# Nanobody mutations against a molecular chaperone from Enterobacteriaceae

The target is a molecular chaperone from Enterobacteriaceae.

Target sequence: MNKIFFYLLLCVVSTAHSAINLGQTRVIYNENDKAAMFDVNNNTDKPYMVQTWLDNGNPDETPANLPMLITPPILKLDGHKSAVLRAIYQGNGFPEDVESVVWINVQEIPTIENEENTLQLAQRIRIKLFYRPVGLNMTLPEAVEKLQWQCHGHTLRAINATPLHISLTQLHINGQNIDADMVNPHDERTFALSQQKVSHIGFSWVDDYGGTNAVNNIPVSCN

Starting nanobody, numbered sequentially along the chain: QVQLQESGGGLVQAGDSLRLSCAASGRTISSLVMGWFRQAPGKEREFVAASGRSTYYADSVKGRFTISRNNAKNTVYLQMNSLKPEDTAVYYCVATTYDVEGLAQYPEVYQYWGQGTQVTVSS

This is the structural model for those sequences.
Amino acid sequence: MNKIFFYLLLCVVSTAHSAINLGQTRVIYNENDKAAMFDVNNNTDKPYMVQTWLDNGNPDETPANLPMLITPPILKLDGHKSAVLRAIYQGNGFPEDVESVVWINVQEIPTIENEENTLQLAQRIRIKLFYRPVGLNMTLPEAVEKLQWQCHGHTLRAINATPLHISLTQLHINGQNIDADMVNPHDERTFALSQQKVSHIGFSWVDDYGGTNAVNNIPVSCN
Amino acid sequence: QVQLQESGGGLVQAGDSLRLSCAASGRTISSLVMGWFRQAPGKEREFVAASGRSTYYADSVKGRFTISRNNAKNTVYLQMNSLKPEDTAVYYCVATTYDVEGLAQYPEVYQYWGQGTQVTVSS
Repeated sequence: MNKIFFYLLLCVVSTAHSAINLGQTRVIYNENDKAAMFDVNNNTDKPYMVQTWLDNGNPDETPANLPMLITPPILKLDGHKSAVLRAIYQGNGFPEDVESVVWINVQEIPTIENEENTLQLAQRIRIKLFYRPVGLNMTLPEAVEKLQWQCHGHTLRAINATPLHISLTQLHINGQNIDADMVNPHDERTFALSQQKVSHIGFSWVDDYGGTNAVNNIPVSCN
Repeated sequence: QVQLQESGGGLVQAGDSLRLSCAASGRTISSLVMGWFRQAPGKEREFVAASGRSTYYADSVKGRFTISRNNAKNTVYLQMNSLKPEDTAVYYCVATTYDVEGLAQYPEVYQYWGQGTQVTVSS
């Protein structure tokens, strides 16, 4: 008599929610802006301190020589309060003919719990800031339309010949989604295709407002 | 509602040792990051040492000063050895309820400041 008890380990997927929330998933700094401003919100009843800094793409470094700063670097944010953060460009250091990217870091700092192994859920939020010079003469949707695709065997290449970053999130191939990633200006990114022949692709990309957009039915010839 | 009371300051000669004490009330020091800042006449406040999950020292005092705790007395100490005339300052005990790991050198993170105790090191 086989008693297969379905021990549903109810994996309560406790998504660890950040106490601190930003109102945006990226920040656009146009060259003529005096600062880029964005909100930081405390969605909980508990007070936090918040540390902010920039990095250049290596999340384990805090480079001292970036031509941009974020302010305030430290603030107290009481429960259910908001504050404004500012990124300020020093006026030189980024190229004028291509979009640059830095990462904004926002670190929660909770109050001290009386010890033991109390889970302190102190999240770090890391979002992109794009510094966009004037005179590139191209919008992000236009750059996405110029994205080139090459396919050889099981390798798909996305070639970005534009001066803008193109934030891909997913490829859509034969009813399946494959994780994608940002393609830097004047650069390319390669994706491994699984096992099937591919004649058309689609992809999703993120606009300046954080909206996801899809492009479908791009013909490709793999070989 | 944390109150901090420093004691143990005074006049000493170069090369001497001195131990500062900071008695805390209103909250147990086990739930605080505790530290010391100092201010010489005409200068800005300078970080000296802090005790949280880790211990931090300013470069100017590393190897000479030691921060320690006595939880039973709710007291933090600064043992200052090999004192120099440039250590002359008012020493402030500081505390915060925030877990400011890596930020202990910034005066902005501290919610509570003592009245200060004068340390004078004569040559």

All structures and binding effects described here, however plausible, are computed rather than measured.

## The CDR3 loop

Round 1 makes the mutation Y98T in the binder's CDR3, which is predicted to leave the nanobody a weaker binder. A large aromatic side chain gives way to a small polar one. Neither the starting design nor the variant can be placed reliably on the target, so contacts cannot explain the loss. Y98 stays.

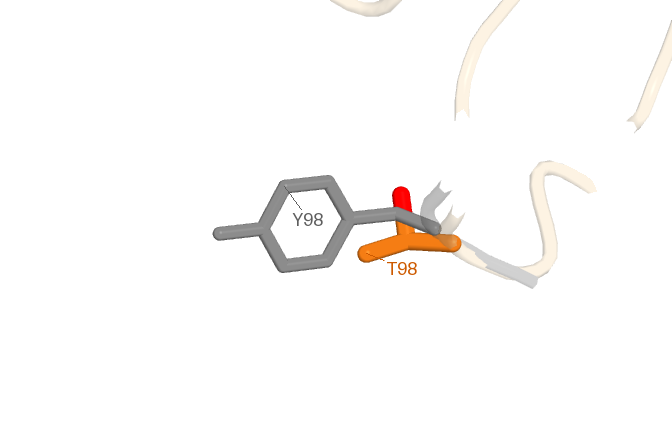
Y98T, with the old binder laid onto the new pose and no target residue near enough to draw; close-ups show old side chains in gray, new ones in orange and target residues in blue. Here and below, any dashes link polar atoms that lie close in one sampled model; the description keeps to bonds found in a majority of the models.

For the L103D variant of round 2, the predicted strength of binding shrinks. The binding mode is again uncertain. Aspartate is costlier to remove from water than leucine, but no dependable contact supports that explanation. The mutation is dropped.

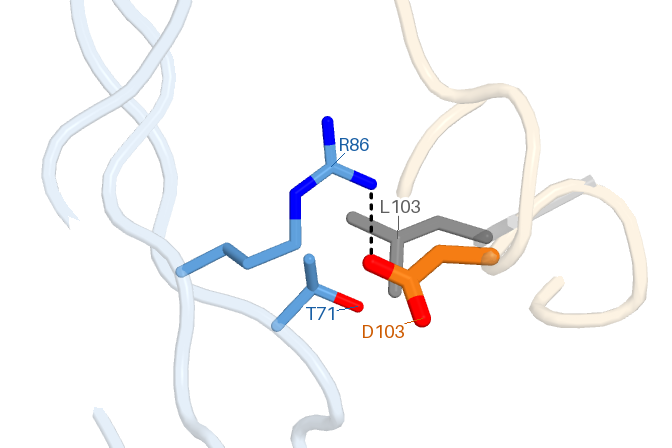
L103D with target T71 and R86, the old binder laid onto the new pose.

In round 3, Y106M likely favors complex formation. The model now settles into a defined complex, with binder M106 resting against target I74. A flexible, nonpolar methionine may fit this aliphatic surface better than a rigid tyrosine ring, although the tyrosine's own contacts are unknown. This variant becomes the working design.

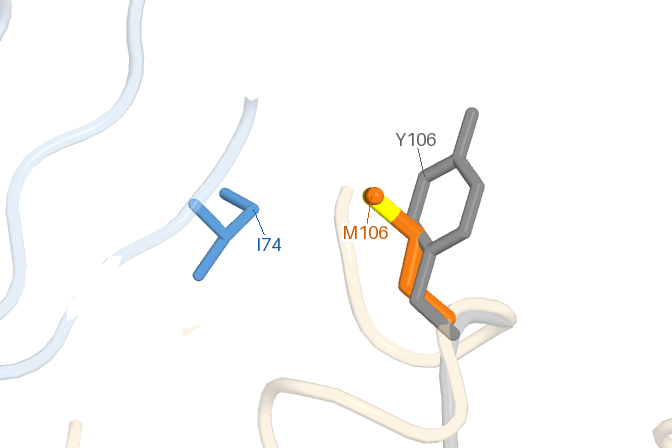
Y106M with target I74.

## CDR3 and the target's strands

Round 4 introduces L103I, which is expected to make the binder weaker. Binder L103 lies against target Q51, whereas I103 meets target I109. Elsewhere, binder Y98 gains target I109 but loses K76, binder V109 gains target I74, and the salt bridge from binder R27 to target E113 disappears. Branching closer to the backbone appears to shift the interface, at a cost that the new contacts do not repay. The working design is unchanged.

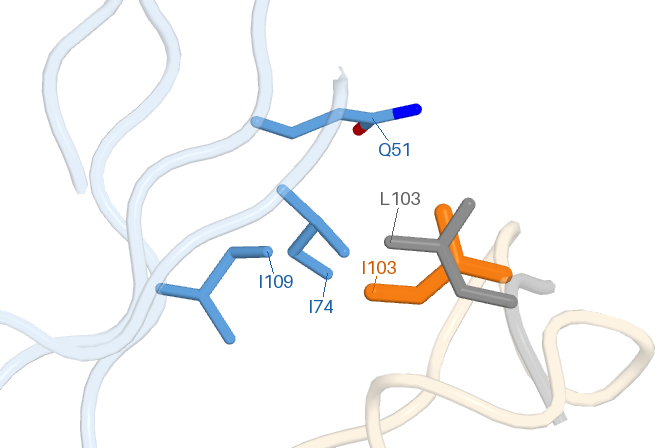
L103I with target Q51, I74 and I109.

For V109F, in round 5, the computed strength of binding shrinks sharply. Binder V109 sits against target M49, and with phenylalanine there the complex is no longer well defined. Both side chains are hydrophobic, so the ring is probably too large for the space. Valine is retained.

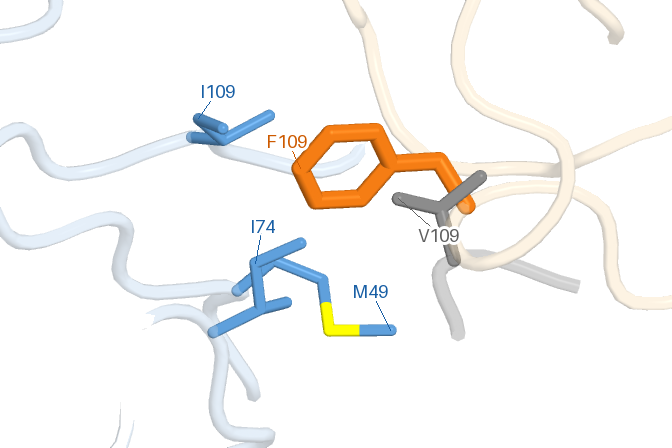
Binder V109F with target M49, I74 and I109.

Round 6 pairs L32Y in CDR1 with Q111H in CDR3, and together they likely disfavor complex formation by a wide margin. Beforehand, binder L32 only grazes target I112, and binder Q111 only grazes target K76. Afterward, no reliable placement remains. Tyrosine may crowd its surroundings, or histidine may suit the lysine poorly, but the effects cannot be separated. Neither mutation is kept.

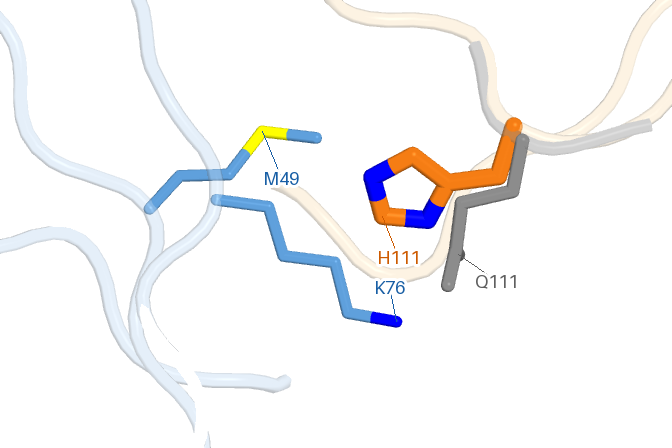
Q111H with target M49 and K76, the variant laid onto the earlier design's pose.

## The target's helical segment and neighboring strands

In round 7, the CDR3 mutation D99S leaves the nanobody an equally good binder in the prediction. Binder D99 forms a backbone hydrogen bond with target P110 and touches I112 and E115, which brings its negative charge close to that of E115. Serine keeps the backbone bond and the I112 contact and hydrogen bonds to E115, while binder R53 gains a salt bridge to the same glutamate. The contacts look more favorable and do not explain the lack of improvement. The working design keeps D99.

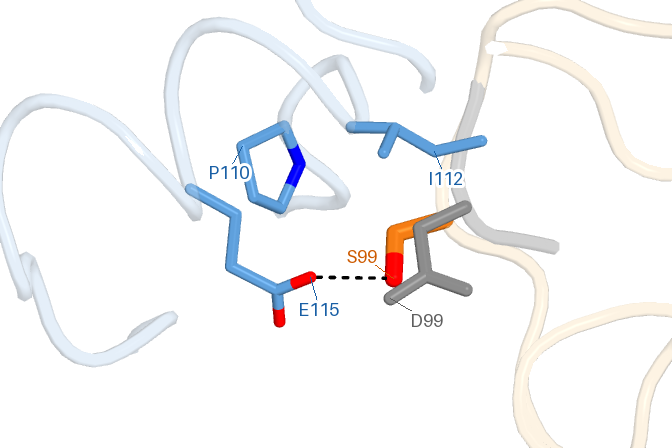
D99S with target P110, I112 and E115.

For the V109Y variant of round 8, modelled binding strength falls steeply. Where binder V109 meets target M49 in a defined complex, tyrosine yields no trustworthy arrangement. The result echoes that for phenylalanine, suggesting that a hydroxyl does not make up for the bulk of the ring. The mutation is discarded.

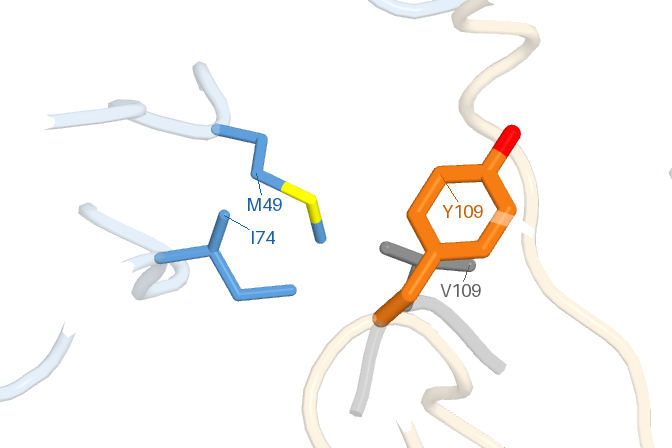
Binder V109Y with target M49 and I74.

Round 9 combines L103I with Q111E, a pair that likely favors complex formation. The glancing contact between binder Q111 and target K76 becomes a salt bridge from E111. Binder I103 lies against target Q51, as leucine does, while binder Y98 gains target I109 and binder V109 gains target I74. The losses of round 4 do not recur.

Because L103I alone is unfavorable in the same background, the comparison points to Q111E as the source of the gain, plausibly by pairing with the lysine and steadying the loop. Whether isoleucine helps once glutamate is present is untested. Both mutations enter the working design.

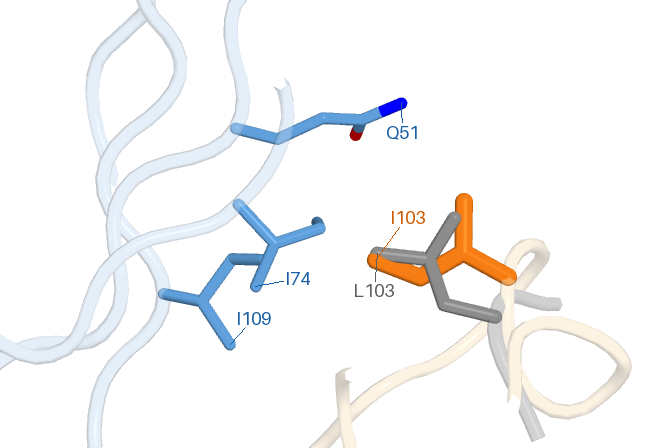
L103I with target Q51, I74 and I109.

In round 10, G52L in CDR2 is predicted to leave the nanobody a stronger binder. Binder G52 has no lasting contact with the target, whereas leucine reaches target I112 in the helical segment. The gain probably comes from covering nonpolar surface that glycine cannot reach. L52 is carried forward.

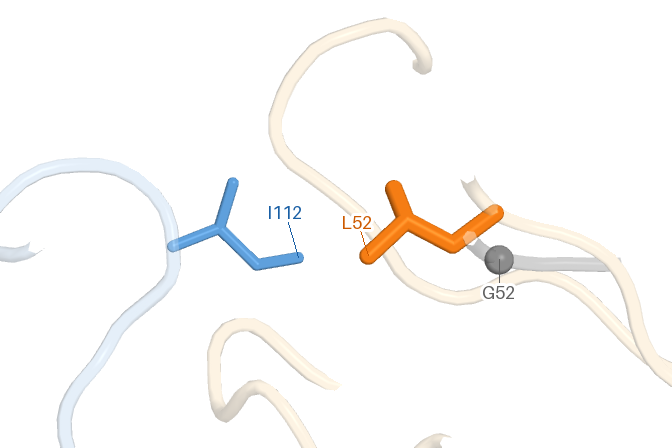
G52L with target I112.

## CDR3 contacts around target M49 and P110

For Y98K, in round 11, the expected strength of binding drops greatly. In the working design, binder Y98 nestles among target P47, Y48, M49, K76, I109 and T111. With lysine, the binder has no dependable position on the target. Loss of the broad aromatic surface would account for both this result and that of Y98T, and a positive charge near target K76 may add to the penalty. Tyrosine is retained.

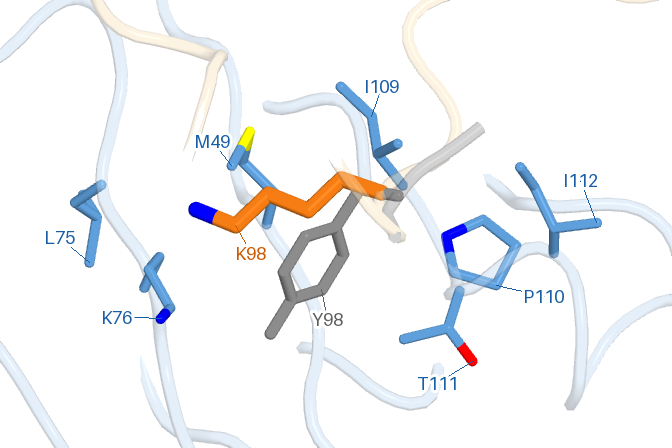
Y98K with target M49, L75, K76, I109, P110, T111 and I112, the variant laid onto the earlier design's pose.

Round 12 introduces I103T and V109H, which together are likely to disfavor complex formation strongly. Binder I103 contacts target Q51, and binder V109 contacts target M49 and I74, but the variant's binding mode is unresolved. Histidine fits the pattern of poorly tolerated rings at binder position 109. However, threonine also reduces the nonpolar surface at 103, so neither can be blamed alone. Both are dropped.

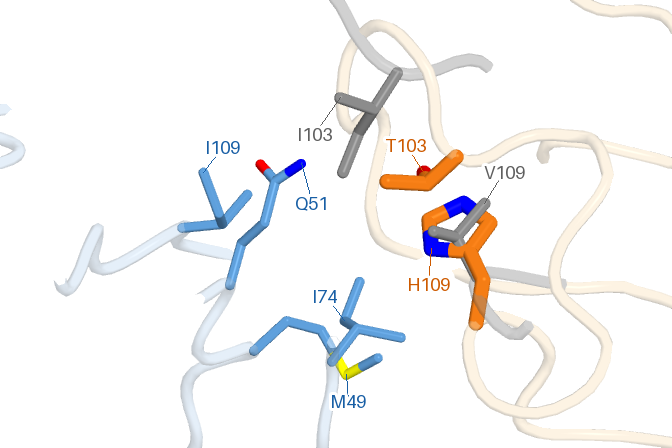
Binder V109H and I103T with target M49, Q51, I74 and I109.

In round 13, D99Y gives a weaker binder in the model. Tyrosine preserves the backbone hydrogen bond to target P110 and the contact with E115, removes the like-charge pairing, and adds packing against target I112, which D99 lacks in the current working design. Binder Y98, however, loses target I109. The larger residue may disturb its well-packed neighbor, and it is not adopted.

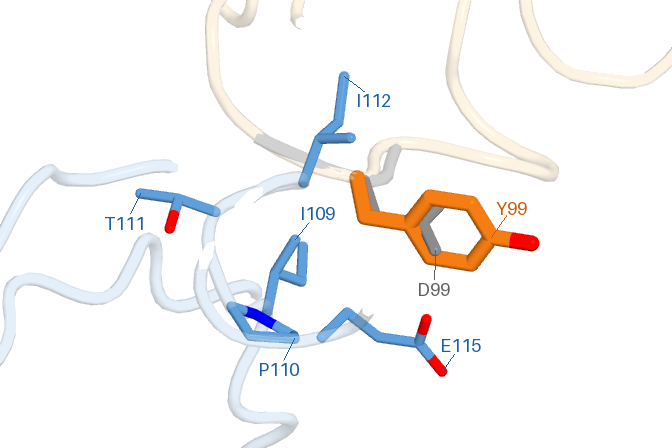
D99Y with target I109, P110, T111, I112 and E115.

For the D99V variant of round 14, predicted binding strength declines. Valine likewise keeps the backbone bond to target P110 and touches I112 and E115, but no contact is lost elsewhere, so the contacts do not explain the decline. Taken with serine and tyrosine, the result suggests that this position prefers a small polar side chain. D99 stays.

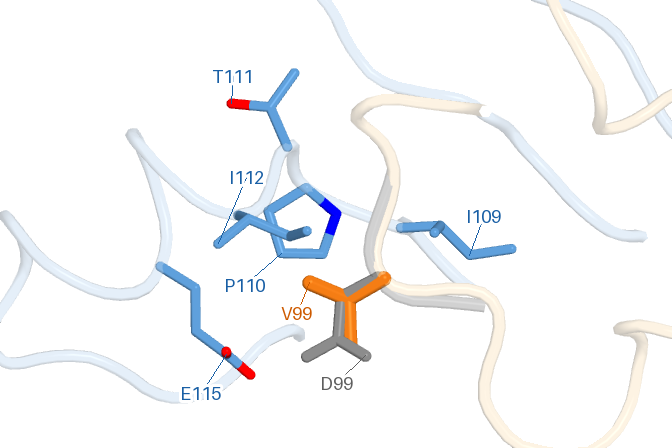
D99V with target I109, P110, T111, I112 and E115.

## The interface as a whole

The best design is the working design from round 10, carrying G52L, L103I, Y106M and Q111E. It is predicted to bind far better than the starting nanobody, and its interface is modelled with confidence.

Final sequence: QVQLQESGGGLVQAGDSLRLSCAASGRTISSLVMGWFRQAPGKEREFVAASLRSTYYADSVKGRFTISRNNAKNTVYLQMNSLKPEDTAVYYCVATTYDVEGIAQMPEVYEYWGQGTQVTVSS

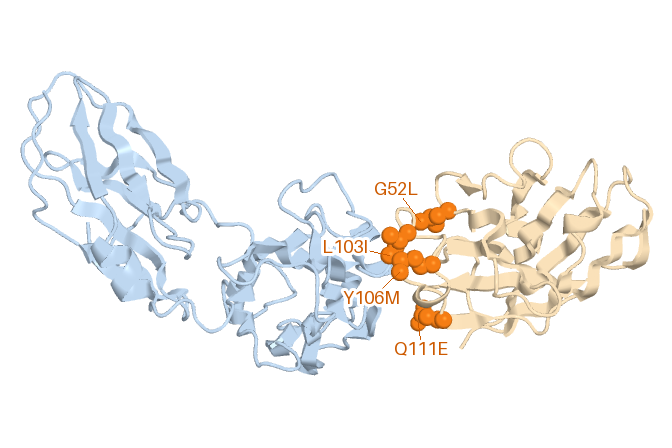
The whole final complex, with the target in pale blue, the binder in pale orange and side chains that differ from the start as orange spheres.

The predictions favor a binder whose CDR3 covers the target's strands with closely fitted, largely nonpolar side chains. These are an aromatic Y98 in the patch around target M49 and I109, a flexible M106 on target I74, and a compact V109 against target M49 and I74. Binder E108 also rests on target I74, and an aliphatic residue at binder position 103 meets target Q51, with isoleucine favored only alongside E111.

Around this core, the predictions favor an acidic residue at binder position 111 facing target K76 and a leucine at 52 covering target I112. Binder R27 pairs with target E113, and backbone hydrogen bonds join binder T97 to target I112 and binder D99 to target P110. Position 99 does best with a small polar residue, aspartate or serine.

The predictions argue against rings at binder position 109, loss of the ring at 98, polar replacements at 103 and hydrophobic ones at 99, even when these remove an apparent charge conflict with target E115.